The target is a NusG-like N-terminal domain-containing protein from Vibrionaceae: MKRWYLVYCKRNEQLRAYQHLTNQSVECFYPKIKVMKTIKSKIQLVEEPLSPSYMFVSFDDQQSLLFSAIRSTRGVVDFVRFGAYPKEVPAELVAALKSYDSLSDRKFAPIDRGVEMNNNGGIEVVFKETCGERREYLFLQMLYQYKSDVVVNNEN

The starting design is a 63-residue minibinder: VLELDERPKKRMKKIVRKALKERGIEASDEEVEEVLEYMMNHPFNGKGFDEKIDEFFEAKKAQ

The site centers on a helical stretch of the target, with charged E133, R134 and E136 followed by Y137, L138, L140, Q141, Y144 and Q145. All three binder helices meet this stretch, while the binder's N-terminal loop reaches target R81, F82 and Y144. Every structure and outcome here is a prediction, and none rests on a binding measurement. Each design is made from the running best, initially the starting design, and compared with it.

## Design 1: position 7

Mutating R to A at position 7 leaves predicted affinity about the same. In the binder's first helix, R7 lies against target Y8 and forms a salt bridge with target D78. Alanine loses both and only grazes target R81, suggesting that these interactions add little overall. The mutation is not kept.

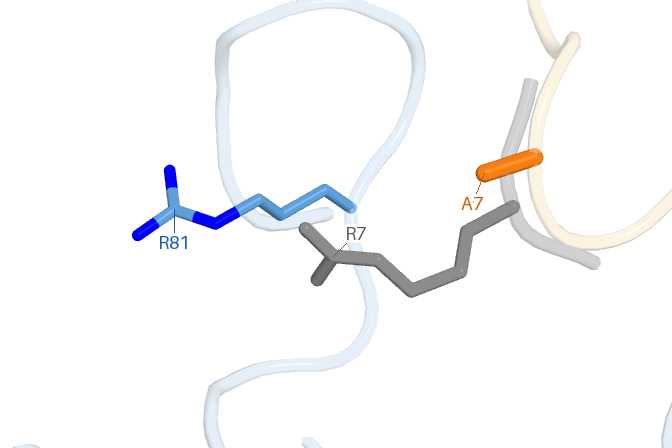
R to A at position 7 near target R81, with the old binder laid onto the new pose, the old side chain gray, the new one orange and target residues blue. Only one of the repeated predictions is pictured each time, with dashes for its possible hydrogen bonds; the text goes by what most predictions agree on, which may be fewer bonds.

## Design 2: positions 3, 7, 44 and 49

This design combines E to Q at position 3, R to E at 7, F to L at 44 and F to Y at 49. Predicted affinity decreases sharply. Binder position 3 loses its backbone hydrogen bond to target Y144, and the smaller L44 no longer reaches target Y137. Binder Y49 keeps its neighbors but brings a hydroxyl into largely nonpolar packing. No single mutation can be blamed.

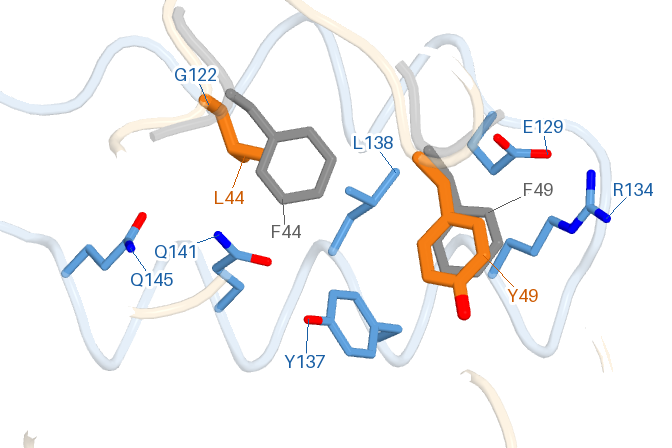
F to L at position 44 and F to Y at 49, with target R134, Y137, L138 and Q141.

## Design 3: position 2

L to V at position 2 is computed to be roughly neutral. The shorter side chain in the N-terminal loop lets go of target Y144, while binder P8 settles against that ring, which may compensate. The starting design remains the running best.

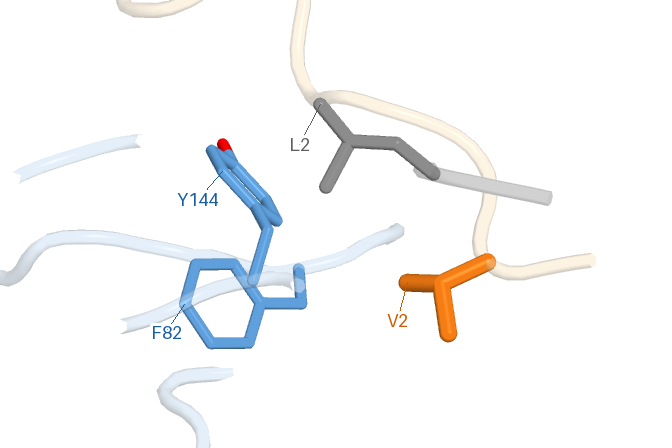
L to V at position 2, with target F82 and Y144.

## Design 4: positions 8, 16, 49 and 50

With P to F at position 8, V to P at 16, F to E at 49 and D to E at 50, the modelled interface deteriorates severely. The binder cannot be placed reliably, so its new contacts are unknown. Proline may disrupt the first helix where V16 meets target Y137, and glutamate puts a charge where F49 covers target Y137 and L138.

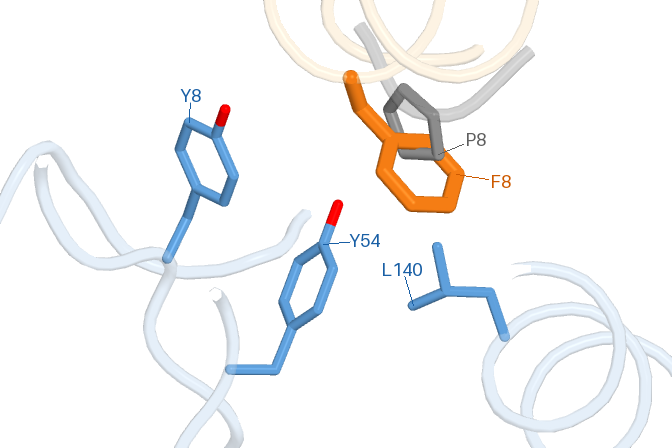
P to F at binder position 8, with target Y8, Y54 and L140.

## Design 5: positions 8, 11, 15 and 18

P to Y at position 8, R to H at 11, I to H at 15 and K to H at 18 are together computed to be strongly unfavorable. No dependable binding arrangement emerges. In the running best, R11 pairs with target E133 and E136, K18 pairs with E133, and I15 sits against both glutamates and target Y137. Mostly uncharged yet polar, histidine probably replaces neither the salt bridges nor the aliphatic packing well.

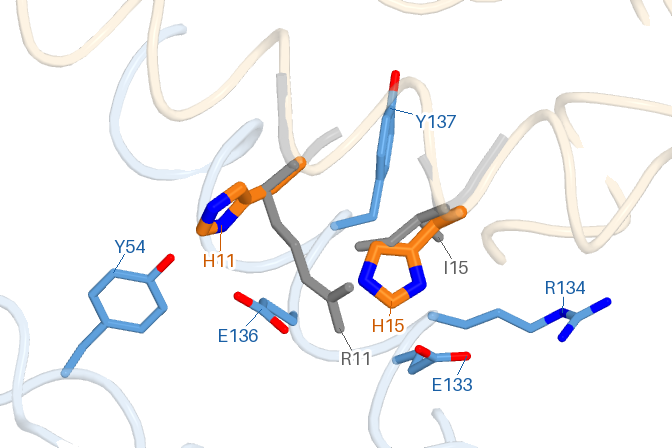
I to H at position 15 and R to H at 11, laid onto the earlier pose, with target E133, E136 and Y137.

## Design 6: positions 3, 7, 8 and 12

The mutations are E to Y at position 3, R to K at 7, P to T at 8 and M to I at 12. They are expected to reduce affinity greatly. Binder position 3 trades its hydrogen bond to target Y144 for contact with target F82. Binder I12 misses target Q141, which methionine reaches, and binder I15 and V16 both come off target Y137. The first helix may therefore sit less snugly.

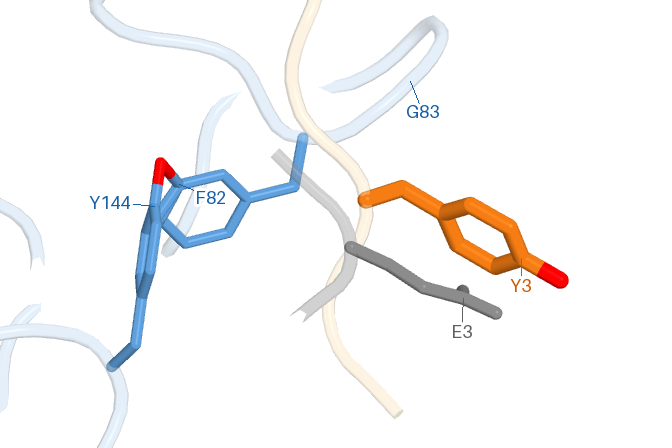
E to Y at position 3, with target F82, G83 and Y144.

## Design 7: position 50

Predicted affinity hardly moves with D to G at position 50. Glycine removes the third helix's salt bridge to target R134. Binder E22 also pairs with that arginine, which may make the aspartate dispensable. The mutation is not carried forward.

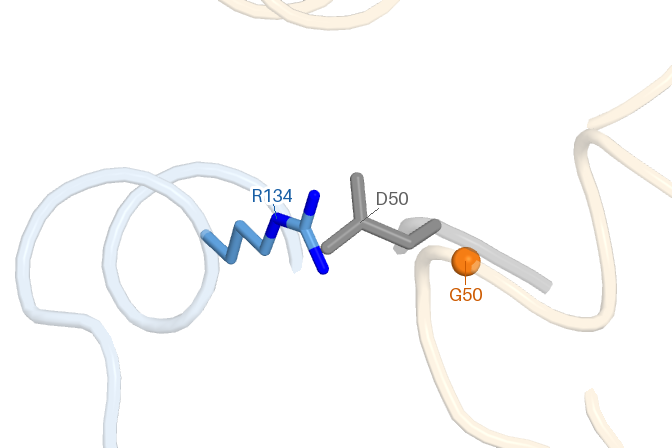
D to G at position 50, beside target R134.

## Design 8: position 1

V to Q at position 1 is expected to enhance affinity. Neither residue makes a lasting contact with the target from this end of the chain, so the contacts do not explain the gain. The design with Q1 becomes the running best.

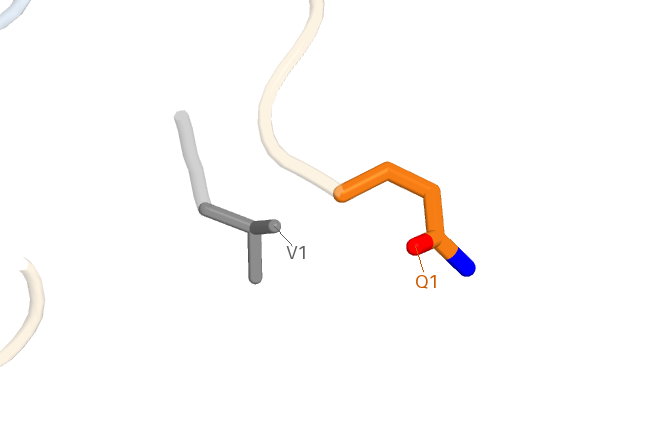
V to Q at position 1, with the old binder laid onto the new pose and no target residue near enough to draw.

## Design 9: position 16

V to I at position 16 makes no appreciable difference to predicted affinity. Both branched, nonpolar side chains rest against target Y137 from the first helix. The extra carbon appears to fit without adding anything useful, and valine stays.

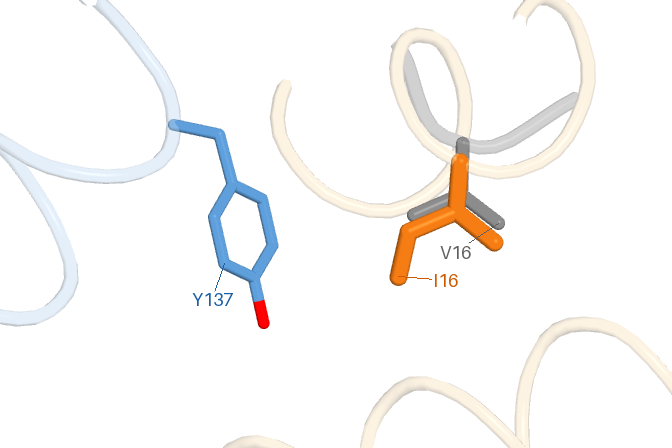
V to I at position 16, beside target Y137.

## Design 10: position 49

F to D at position 49 is computed to be highly unfavorable. From the third helix, phenylalanine nestles among target R134, Y137 and L138, whereas with aspartate the binder has no reliable placement. Although an acid could in principle pair with R134, this single mutation suggests that the patch needs nonpolar bulk far more.

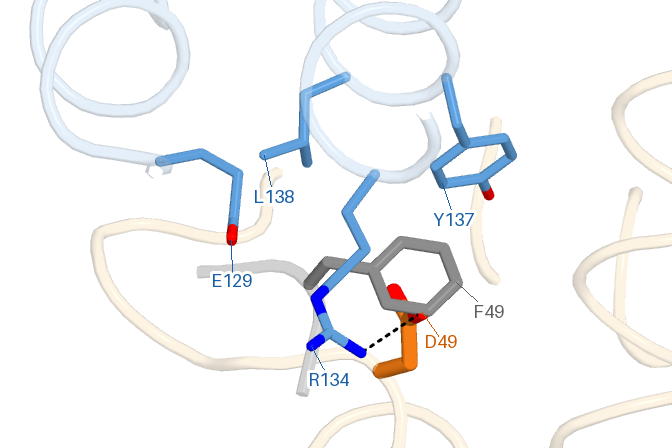
F to D at position 49, with target E129, R134, Y137 and L138.

## Design 11: positions 12, 18, 36 and 49

After M to H at position 12, K to N at 18, L to M at 36 and F to I at 49, predicted affinity decreases steeply. Binder H12 keeps target Y137 but loses L140 and Q141. Binder N18 gives up the salt bridge to target E133, and M36 only brushes target Y137. Binder I49 retains the partners of phenylalanine. Thinner packing and weaker charge pairing probably both contribute.

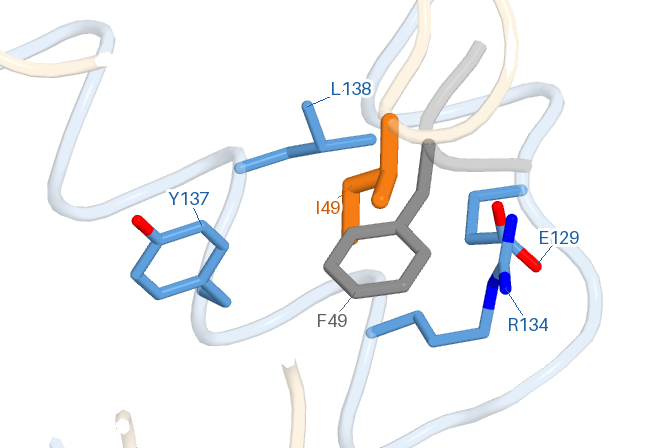
F to I at position 49, with target E129, R134, Y137 and L138.

## Design 12: position 16

V to S at position 16 is expected to reduce affinity. The small, polar serine scarcely reaches target Y137, and binder L36 also loses contact with that ring. Since isoleucine is tolerated here, the position seems to need a nonpolar side chain large enough to cover the tyrosine.

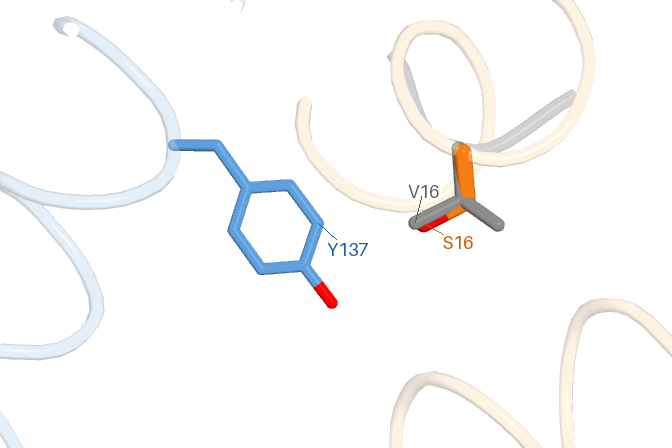
V to S at position 16, beside target Y137.

## Design 13: positions 1, 11, 19 and 49

This design carries Q to R at position 1, R to K at 11, A to V at 19 and F to V at 49. The modelled interface deteriorates. Despite its positive charge, binder K11 lacks arginine's salt bridges to target E133 and E136 and simply lies along target E136 and L140. Binder V19 gains contact with target R134, V49 meets the same partners as before with less bulk, and R1 stays clear of the target. The lost bridges and lost ring are plausible causes.

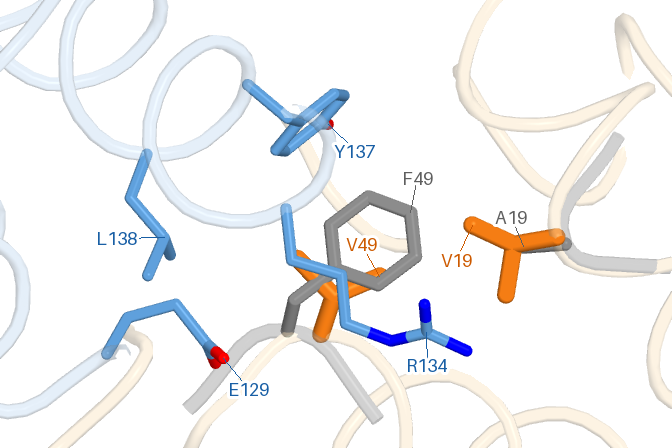
F to V at position 49 and A to V at 19, with target R134, Y137 and L138.

## Design 14: positions 11, 18, 47 and 49

Combining R to H at position 11, K to H at 18, K to Y at 47 and F to Y at 49 is computed to be unfavorable. Salt bridges give way to hydrogen bonds, from binder H11 to target Y54 and from binder H18 to target E133. Binder Y47 finds no steady partner, and Y49 preserves the existing contacts. Neutral hydrogen bonds may suit this acidic patch less well than positive charges do.

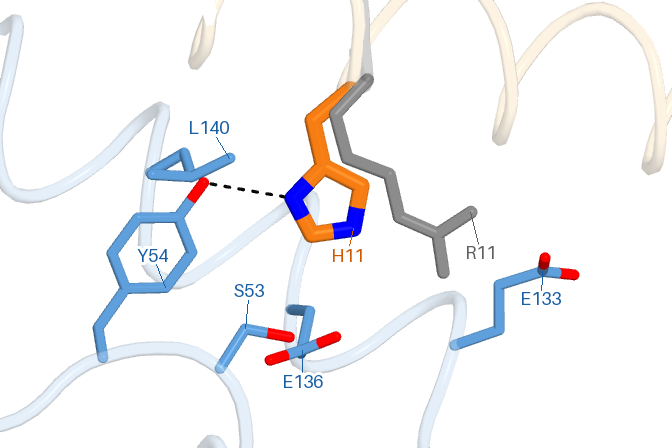
R to H at position 11, with target Y54, E133, E136 and L140.

## Design 15: position 52

With K to Q at position 52, predicted affinity is essentially unchanged. Glutamine in the third helix hydrogen bonds to target Q141, where lysine has no stable contact, and the backbones of binder M39 and H42 bond to target Q145. These polar contacts may merely repay the cost of displacing water. Lysine is retained.

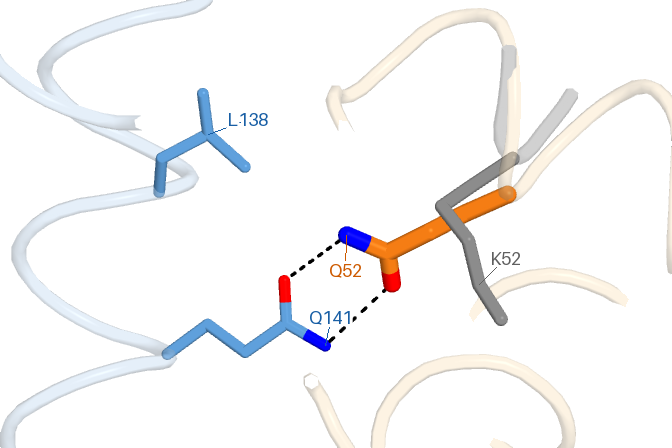
K to Q at position 52, with target L138 and Q141.

## Design 16: positions 2, 8, 39 and 40

The mutations are L to V at position 2, P to V at 8, M to H at 39 and M to V at 40. Predicted affinity increases. Binder V8 spans target L140 and Y144, where proline meets only L140, and binder V2 also closes on Y144. In the second helix, H39 adds a hydrogen bond to target Y137, while V40 gives up methionine's contacts with target Q141 and Y144.

The unchanged binder D5 gains hydrogen bonds to the backbone of target R81 and, through its own backbone, to target Y144. A better anchored N-terminal segment may explain the gain, although no mutation can be credited alone. All four enter the running best.

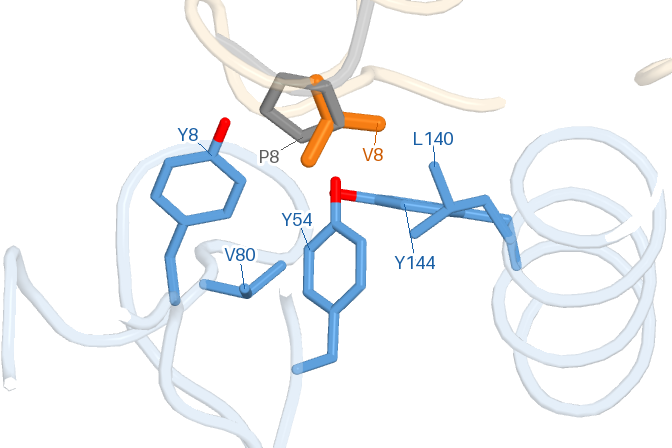
P to V at binder position 8, with target Y8, V80, L140 and Y144.

## Design 17: positions 5, 7, 22 and 50

D to N at position 5, R to I at 7, E to Q at 22 and D to E at 50 are together expected to reduce affinity. Binder N5 still touches target R81 but loses both hydrogen bonds and the contact with target V80. Binder I7 keeps target Y8 but not V77. At target R134, binder Q22 offers a hydrogen bond in place of a salt bridge, while E50 maintains its bridge. Earlier tolerance at positions 7 and 50 points tentatively to 5 or 22.

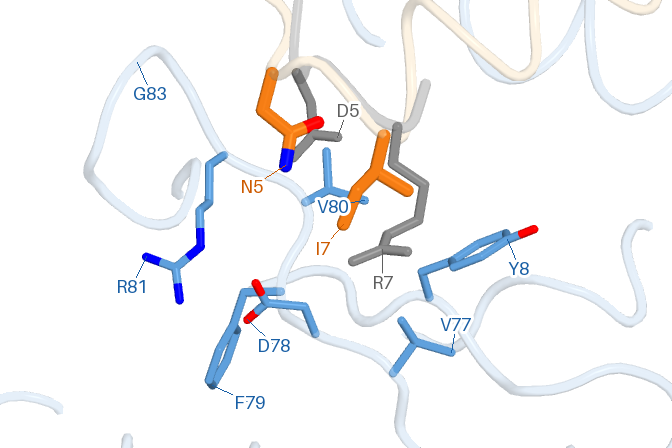
D to N at position 5 and R to I at 7, with target Y8, V77, V80 and R81.

## Design 18: position 36

With L to K at position 36, the modelled interface deteriorates. Leucine in the second helix presses against target Y137, whereas lysine makes only glancing contact. A flexible, charged side chain is probably a poor fit for the nonpolar cluster around this ring, and leucine stays.

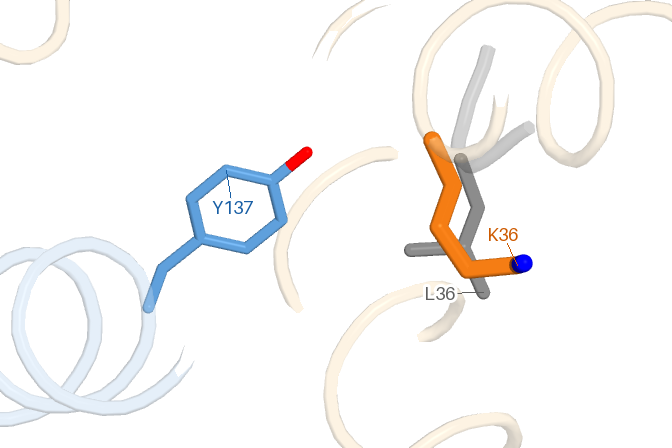
L to K at position 36, beside target Y137.

## The overall best and what the target favors

Design 16 is the overall best, with predicted affinity far above that of the starting design and a confidently modelled interface. It carries the new residues Q1, V2, V8, H39 and V40: QVELDERVKKRMKKIVRKALKERGIEASDEEVEEVLEYHVNHPFNGKGFDEKIDEFFEAKKAQ

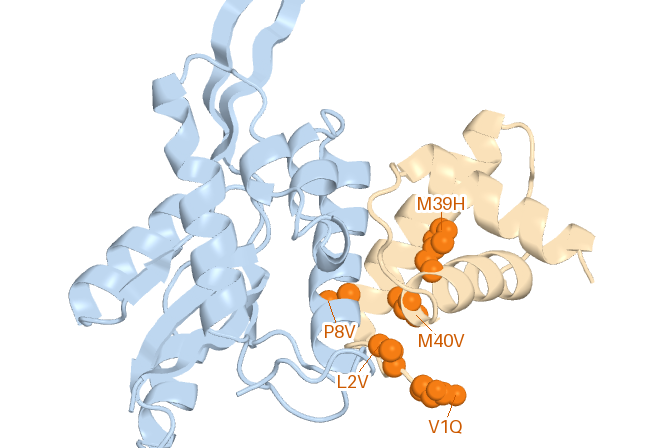
The final complex, with the target pale blue, the binder pale orange and side chains that differ from the start as orange spheres.

The predictions favor a nonpolar enclosure around target Y137 and L138. Single mutations support a bulky hydrophobic residue at binder position 49, valine or isoleucine at 16, and leucine at 36. Binder M12, I15 and F44 extend this surface, though the evidence for them comes from combined mutations.

Around that core, and also on combined evidence, the predictions favor binder R11 and K18 opposite the acidic patch of target E133 and E136, and binder E22 opposite target R134. The favored design also anchors D5 to target R81 and Y144, sets valines 2 and 8 against target Y144, and hydrogen bonds H39 to target Y137. Glutamine is preferred to valine at position 1 for no visible reason, while positions 7, 50 and 52 each tolerate the single mutation tried.

The predictions argue against aspartate at 49, lysine at 36 and serine at 16, and by inference against charged or small polar side chains in that core. Less directly, they disfavor proline in the middle of the first helix, histidine in place of its basic residues, and any of the other replacements tried for F49.